The target was a YbjN domain-containing protein from Bacteroidota. The site examined was a largely helical surface bordered by loops, and the binder was a 70-residue minibinder.

Target sequence: MNLDAVSFLIEQSIAELGVDPGLCRSDKPGQWNITYKGSTVWIDAFNFPQNPDKYYFQVMSPLLRIPDRNQESFFKNCLEINHTMYGCAISVKADWTYVLSLREADNLDKSEIDATLDRVAFYSSDYHGKLTFKFEGSWDPKATDKPVNFN

Starting binder sequence: DPFGYDDDLRDVAEEVPPDEFFRRARALLSYLAELGERGAERFAIVARFMAENFDGERVASFFRDFFASL

Modelled complex:
């Protein structure tokens, strides 16, 4: 499945959420940024230079900045949560945690895109609330780093 | 509890004084309220836990102030 084909399905899914896909496109082709059910959700369709004909589909939502204290307990909790999650996982990159789903774009259909968007948005929102509640006080004030889409 | 909130709520309630629990609970409930219908079941779970595990007058006063601030 090439970029145009997967992008068409992604934009159909975005439109069905009631969002104009054109307003969600980032400057880089194959990237969309939406707010869905209270979560920021990044959607990426991309390839690698080594195999440019093979596309991947990624849905990612920034979850929480890594706390300044109680990191061992926080990461253990994330791993325990991962044991129970469907089709996605809490991941770490740089100073942030994310809810992440990544797969090959081959044989991807619209129902799989819809389920992935819904699942990532749900888990991101739910665990943001639960982990903030459980680990309150573990962040220094004024830590204002923002998450960055690395794709 | 399909969301696993009871275990987390109990753990925090055992670890921190009631004043700190209520401060954290206000933040969590505000967040869940912003989710609208999507947060309603989780909001009810938190509210029920508080009603069952803390002084009734204090819980009533908390929710009176909470809803007045919306």
């Amino acid at each position: 499945m090439n970029l145009d084909a997967v992008s068409f399905l992604i934009e159909q899914s975005i439109a069905e959420l009631g969002v104009d896909p054109g307003l969600c496109r980032s400057d880089k082709p194959g990237q969309w940024n939406i707010t869905y059910k209270g979560s920021t959700v990044w959607i990426d369709a991309f390839n690698f230079p080594q195999n440019p004909d093979k596309y991947y589909f990624q849905v990612m939502s920034p979850l929480l900045r890594i706390p300044d204290r109680n990191q061992e307990s926080f990461f253990k909790n994330c791993l325990e949560i991962n044991h129970t999650m469907y089709g996605c996982a809490i991941s770490v990159k740089a100073d942030w945690t994310y809810v992440l789903s990544l797969r090959e774009a081959d044989n991807l259909d619209k129902s799989e895109i819809d389920a992935t968007l819904d699942r990532v948005a749900f888990y991101s929102s739910d665990y943001h609330g639960k982990l903030t509640f459980k680990f309150e006080g573990s962040w220094d004030p004024k830590a204002t780093d923002k998450p960055v889409n690395f794709n | 509890d399909p969301f696993g909130y009871d275990d987390d709520l109990r753990d925090v309630a055992e670890e921190v004084p009631p004043d700190e629990f209520f401060r954290r609970a206000r933040a969590l409930l505000s967040y869940l309220a912003e989710l609208g219908e999507r947060g309603a079941e989780r909001f009810a779970i938190v509210a029920r836990f508080m009603a069952e595990n803390f002084d009734g007058e204090r819980v009533a006063s908390f929710f009176r102030d909470f809803f007045a601030s919306l």

The site comprised a target helix spanning S125 to F135, further helical residues E80, I81 and T84, and loop residues K37, G38, E136 and W139. All structures and outcomes were computed predictions, and none was checked by experiment. Each variant was made from, and compared with, the best binder up to that point, called the parent sequence.

Variant 1 combined D8->V in helix 1 with R38->E in helix 3. The starting binder could not be placed reliably on the target, so neither old residue had assignable contacts. The variant ranked far better and became the parent sequence. V8 grazed target K130, F133 and K134, while E38 rested against target K37. Valine plausibly suited the aromatic ring and lysine stems better than aspartate, and glutamate avoided a like charge beside target K37, but the two effects were not separated.

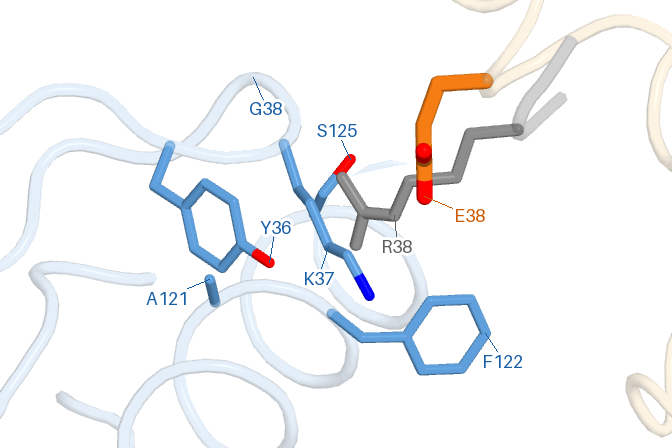
R38->E beside target K37, G38 and F122, with the old side chain in gray, the new one in orange and target residues in blue. These views use one predicted model apiece and draw its polar contacts as dashes; some don't hold up in repeat predictions, and the text doesn't count them.

Variant 2 carried R24->G and L28->S in helix 2. R24 had hydrogen-bonded to the backbone of target F133 and K134 and lain against target F133 and E136, while L28 had covered target G129 and F133. The modelled interface deteriorated severely, and no dependable binding arrangement remained. Lost hydrogen bonds, lost nonpolar surface and a helix loosened by glycine could each have contributed.

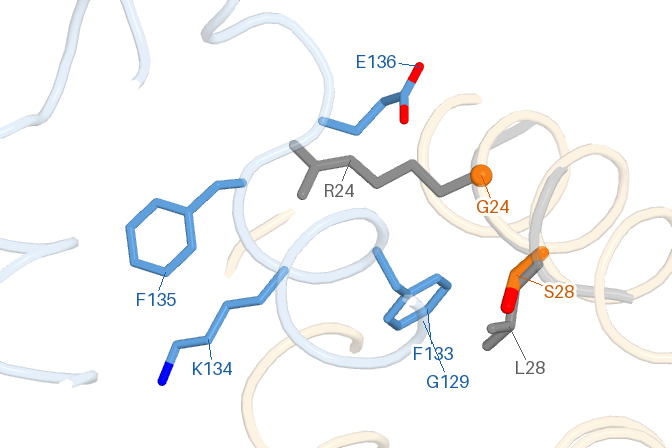
R24->G and L28->S, overlaid on the parent's pose, with target G129, F133, K134 and E136.

In variant 3, Y5->E and Y31->S replaced two tyrosines. Y5 had hydrogen-bonded to target D126 and leaned on target K130. Y31 had bonded to the backbone and side chain of target S125 and covered target H128 and G129. Predicted affinity decreased. E5 formed a salt bridge with target K130 but sat near the like charge of target D126, and S31 made no lasting contact. Binder L35 gained contact with target S125, while binder F3 left target F122. The new ion pair apparently could not make up for two aromatic rings.

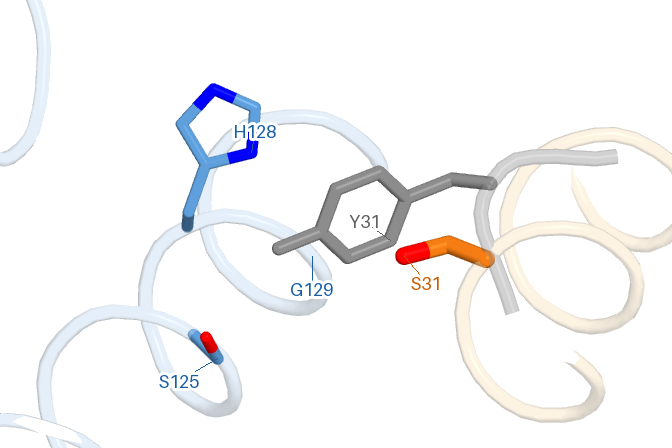
Y31->S with target S125, H128 and G129.

Variant 4 made the single change A27->N in helix 2, where alanine had no consistent contact with the target. It was predicted to boost binding and was carried forward. N27 hydrogen-bonded to target E136, although binder Y31 lost its bond to the side chain of target S125. The gain probably came from a polar side chain long enough to reach the target loop.

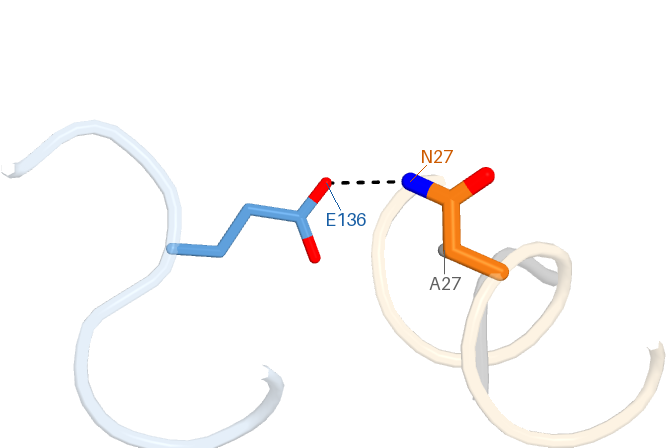
A27->N with target E136.

Variant 5 paired V8->K with R23->A. V8 had lightly touched target K130, F133 and K134, and R23 in helix 2 had formed a salt bridge with target E136. This variant ranked far worse. K8 hydrogen-bonded to target N77 but brought a positive charge close to target K134. A23 scarcely reached target E136, and binder Y31 no longer packed against target S125. Repulsion among lysines was a plausible cause, though the lost salt bridge could not be excluded.

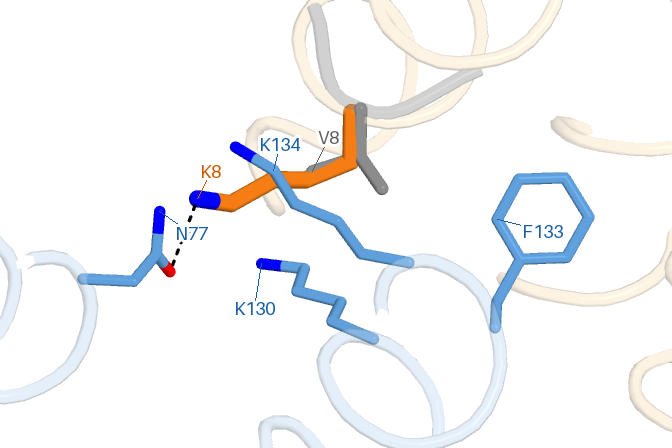
V8->K among target N77, K130, F133 and K134.

Variant 6 contained only R24->I. The arginine had bonded to the backbone of target F133, K134 and E136 while lying along target F133 and E136. Predicted affinity decreased sharply, and the binder could no longer be positioned with confidence. This isolated the importance of R24, most likely because a short, branched hydrocarbon could neither match its reach nor donate hydrogen bonds to the carbonyls at the end of the target helix.

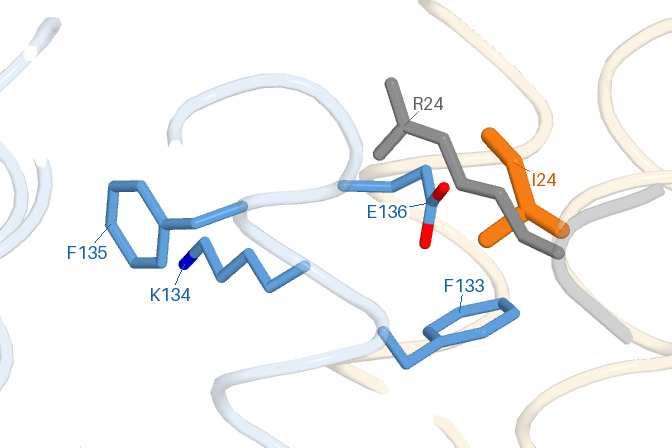
R24->I beside target F133, K134, F135 and E136.

Variant 7 introduced aromatic residues through R24->F and L28->Y. In the parent sequence, R24 held the target backbone at F133, K134 and E136, and L28 sat on target G129 and F133. The pair was predicted to diminish binding greatly, leaving no reliable model of the complex. Phenylalanine lacked the hydrogen-bond donors of arginine, and tyrosine may have been too bulky to lie so close to the target helix.

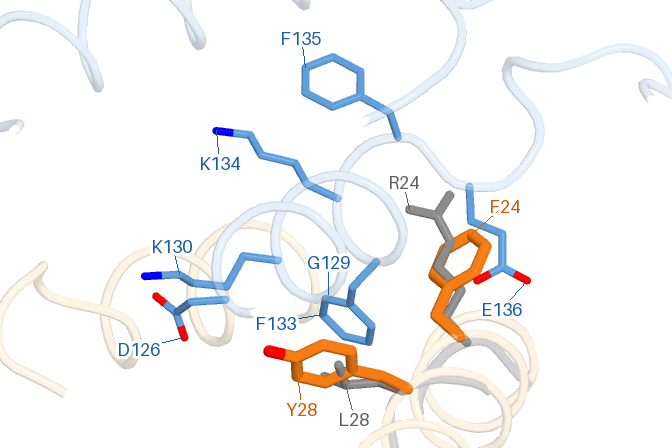
R24->F and L28->Y, overlaid on the parent's pose, with target G129, F133, K134 and E136.

The changes in variant 8 were D6->E in helix 1 and A25->V in helix 2. D6 had made no persistent contact, and A25 had only brushed target F133. The modelled interface improved, and both changes entered the parent sequence. V25 packed against target F133, E6 still had no steady partner, and binder Y5 gained a hydrogen bond to target D126. Fuller enclosure of the target's phenyl ring seemed the likelier explanation, although neither change was tested alone.

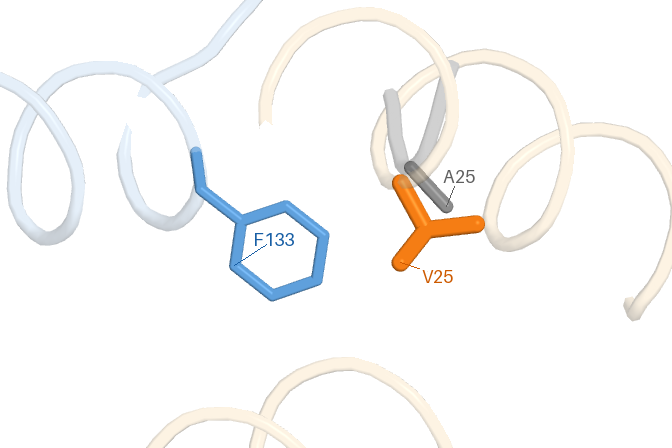
A25->V next to target F133.

Variant 9 altered helix 3 with E38->R and R42->N. E38 had rested on target K37, and R42 had formed a salt bridge with target D126. The result ranked worse. R38 kept the contact with target K37 and bonded to its backbone, whereas N42 hardly met target D126. Binder D1 moved in beside target D126, Y127 and K130, and binder F3, Y5 and Y31 lost contacts. A positive charge beside target K37 may have been unfavorable, in line with variant 1, but the second change left this uncertain.

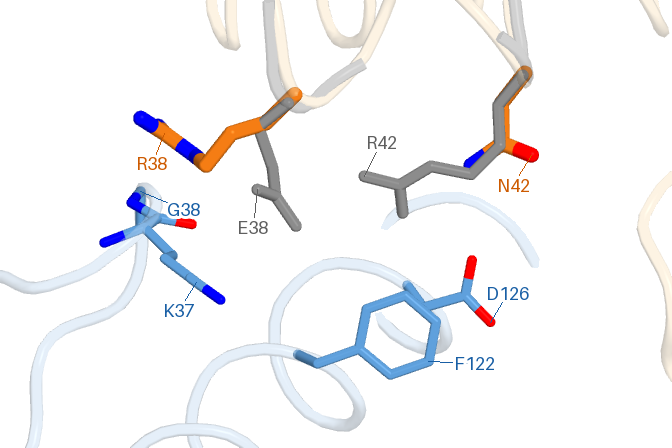
E38->R and R42->N with target K37, G38, F122 and D126.

Variant 10 combined F3->H, in the N-terminal loop, with Y5->H. F3 had touched target F122 and bonded through its backbone to target K130, while Y5 had bonded to target D126 and leaned on target K130. Predicted affinity decreased. H3 kept the backbone bond but shifted to target E80, I81 and Y127, and H5 retained only the contact with target K130. The smaller, more polar rings probably buried less nonpolar surface, a cost not offset by binder V8 settling on target K130 or binder D11 pairing with target K134.

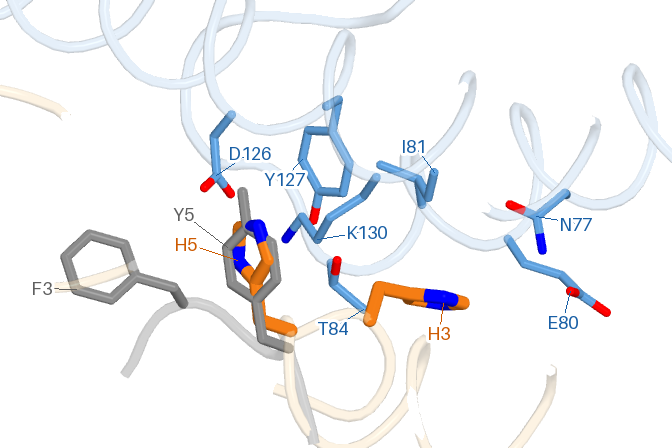
F3->H and Y5->H, with the old binder overlaid on the new pose, near target E80, I81, D126, Y127 and K130.

In variant 11, Y5->W accompanied D11->E in helix 1. Y5 had engaged target D126 and K130, and D11 had only just reached target K134. The ranking was essentially unchanged, and the parent sequence was retained. W5 preserved the hydrogen bond to target D126 and lay across target G129 and K130, while E11 formed a salt bridge with target K134. Position 5 appeared to tolerate another large aromatic donor, unless the two changes had cancelled each other.

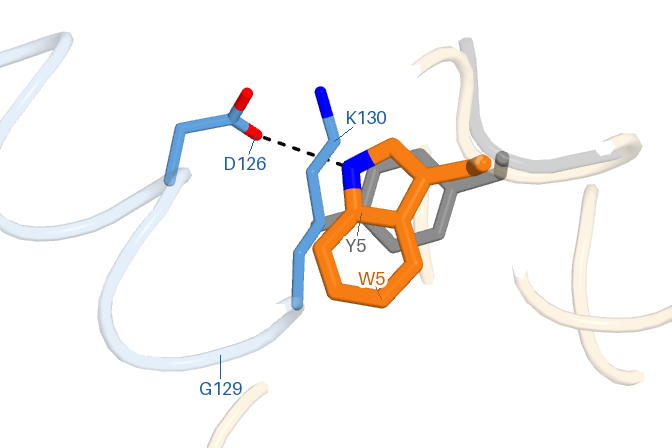
Y5->W with target D126, G129 and K130.

Variant 12 applied V8->A and V25->M to two valines that had both packed against target F133. The modelled interface deteriorated markedly. A8 retained only a glancing contact with that ring, whereas M25 still lay against it. Binder Y5 lost its bond to target D126, and binder Y31 its packing with target S125. Alanine may have left a gap, or the longer methionine may have displaced its neighbors.

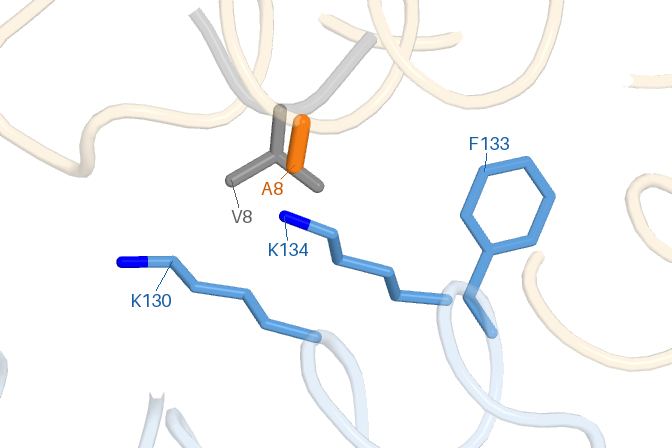
V8->A near target K130, F133 and K134.

Variant 13 carried L9->V in helix 1 and L28->A. Both leucines had contacted target F133, and L28 had also covered target G129. It ranked far worse. Both new residues still touched target F133, but A28 no longer reached target G129. Binder F3 moved from target F122 to target E80 and I81, and binder Y5 lost its bond to target D126. The shorter side chains presumably filled the interface less completely.

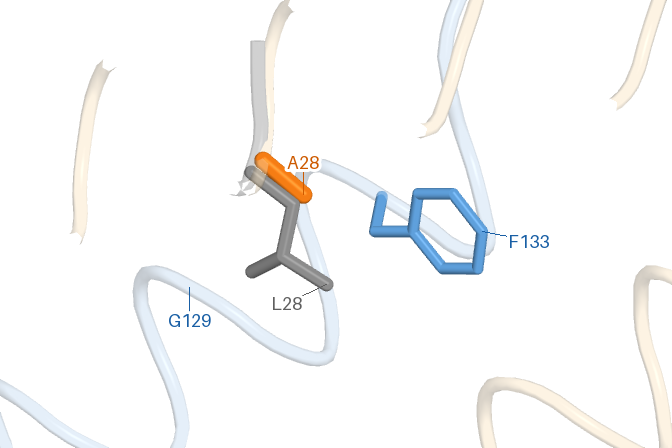
L28->A with target G129 and F133.

Variant 14 joined R23->H to R42->D. R23 by then made only marginal contact with target E136, and R42 held a salt bridge with target D126. Predicted affinity increased, and both changes were kept. H23 had no stable contact, and D42 lay near the like charge of target D126. Binder F3 exchanged target F122 for target E80, I81 and Y127, while binder Y5 and N27 lost their bonds to target D126 and E136, respectively. Contacts at the changed positions did not explain the gain, though the repositioned F3 may have contributed.

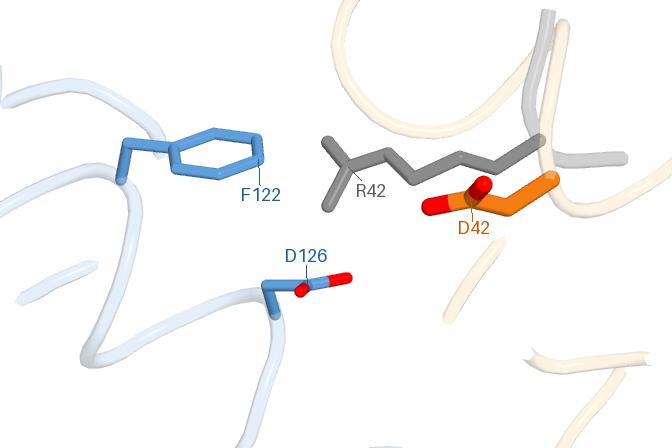
R42->D with target F122 and D126.

Variant 15 made two changes in helix 2, N27->R and L35->Q. N27 had rested on target W139, and L35 had skimmed target K37, G38 and S125. Together they were predicted to diminish binding. R27 formed a salt bridge with target E136 in place of the tryptophan contact, Q35 only grazed target S125, and binder F3 lost target Y127. An ion pair at the rim was perhaps worth less than the packing given up.

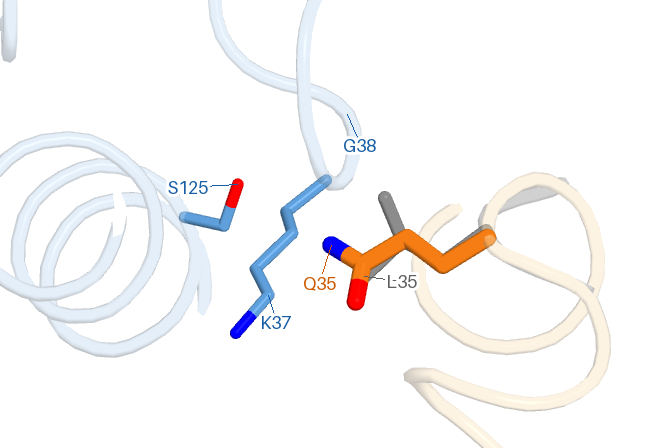
L35->Q near target K37, G38 and S125.

In variant 16, L9->V was combined with F21->R in helix 2. Both original residues had pressed against target F133. Predicted affinity decreased steeply, and no credible docked arrangement was obtained. Placing a charge in this nonpolar cluster while shortening another of its members probably disrupted the pocket around the target's ring.

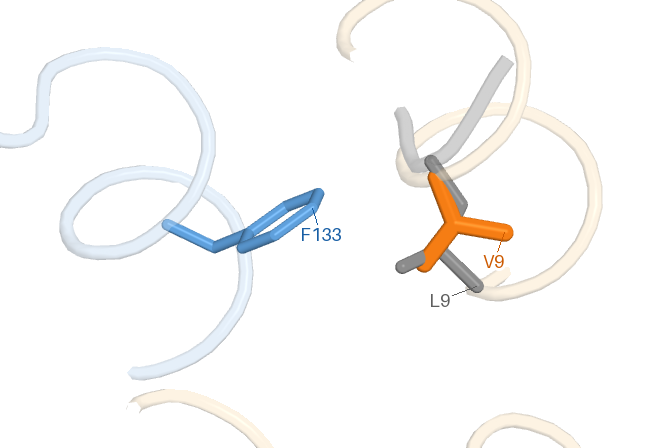
L9->V beside target F133.

Variant 17 comprised F3->D and L35->H. F3 had nestled against target E80, I81 and Y127, with a backbone bond to target K130, and L35 had lain at the fringe of target K37, G38 and S125. The variant ranked far worse. D3 kept target Y127 and the backbone bond but lost target E80 and I81, and H35 settled on target G38. Binder Y5 and V8 lost packing, although binder N27 regained its bond to target E136. Aspartate was probably a poor match for a partly nonpolar patch that already held a negative charge, but H35 may have shared the cost.

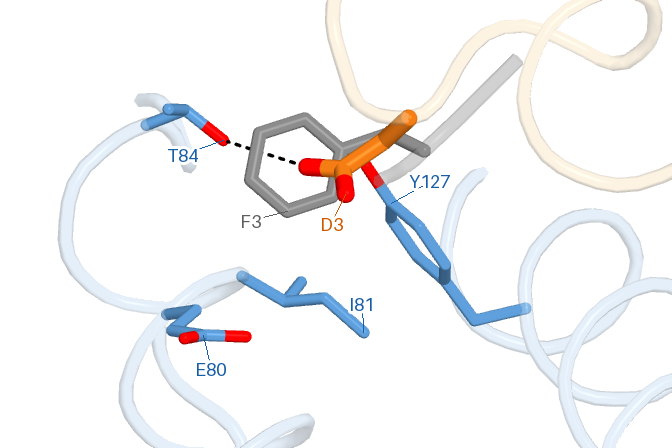
F3->D with target E80, I81, T84 and Y127.

Variant 18 introduced F21->N and L28->I. F21 had contacted target F133, and L28 had spanned target G129, F133 and W139. The modelled interface deteriorated drastically, and the binder's placement became uncertain. Asparagine removed a likely wall of the pocket for target F133, and the different branching of isoleucine may also have fitted poorly.

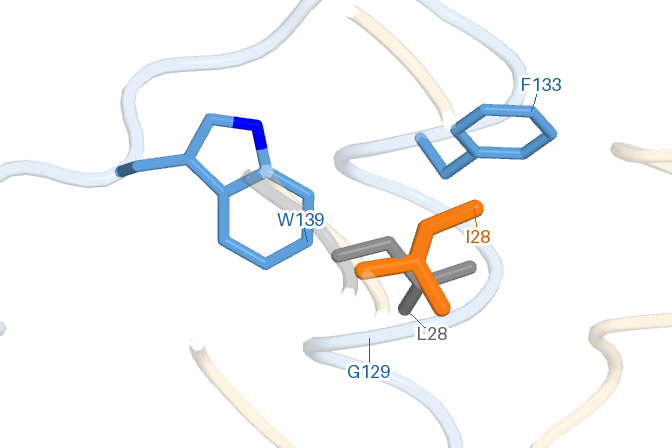
L28->I, overlaid on the parent's pose, with target G129, F133 and W139.

Variant 19 paired Y5->F with Y31->N. Y5 had covered target G129 and K130 and bonded to the backbone of the latter. Y31 had bonded to the backbone of target S125 and lain against target H128, G129 and W139. A large decrease in predicted affinity followed. F5 touched only target K130, and N31 only target G129. The N-terminal loop rearranged, with binder P2 meeting target T84 and binder F3 trading target E80 and its backbone bond for packing on target K130 and L131. The missing hydroxyls and the lost ring at position 31 were plausible but inseparable causes.

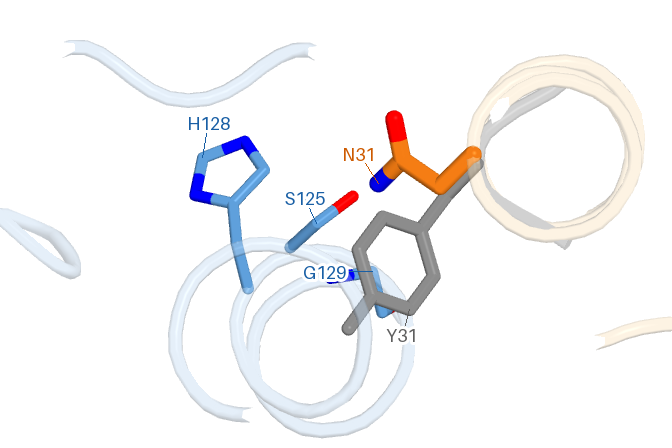
Y31->N, with the old binder overlaid on the new pose, near target S125, H128 and G129.

The best design overall was variant 14, which carried D6->E, D8->V, R23->H, A25->V, A27->N, R38->E and R42->D. It ranked far better than the starting binder, and its interface was predicted with confidence.

Final binder sequence: DPFGYEDVLRDVAEEVPPDEFFHRVRNLLSYLAELGEEGAEDFAIVARFMAENFDGERVASFFRDFFASL

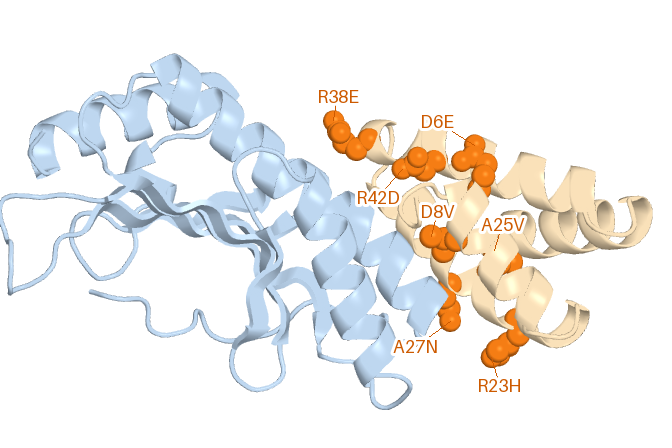
The whole final complex, with the target in pale blue, the binder in pale orange and side chains that differ from the start as orange spheres.

Taken together, the predictions favored a closely fitted nonpolar pocket around target F133, built from binder V8, L9, V12, F21, V25 and L28. Beside it they favored arginine at binder position 24, bonding to the backbone of target F133 and K134, the one requirement isolated by a single damaging change. Large aromatic binder residues were preferred nearby: F3 against target E80, I81 and Y127, tyrosine or perhaps tryptophan at position 5 over target G129 and K130, and Y31 lying across target G129 and bonding to the backbone of target S125. At the rim, the better designs had binder N27 near target E136 and W139, and binder E38 beside target K37.

The predictions disfavored variants that shrank the pocket residues, made them polar or charged, replaced binder R24, or exchanged the aromatic residues for smaller polar ones, although most of this evidence came from paired changes. Added salt bridges did not reliably raise predicted affinity, and the modelled interface appeared to depend more on close packing and on hydrogen bonds to the target backbone.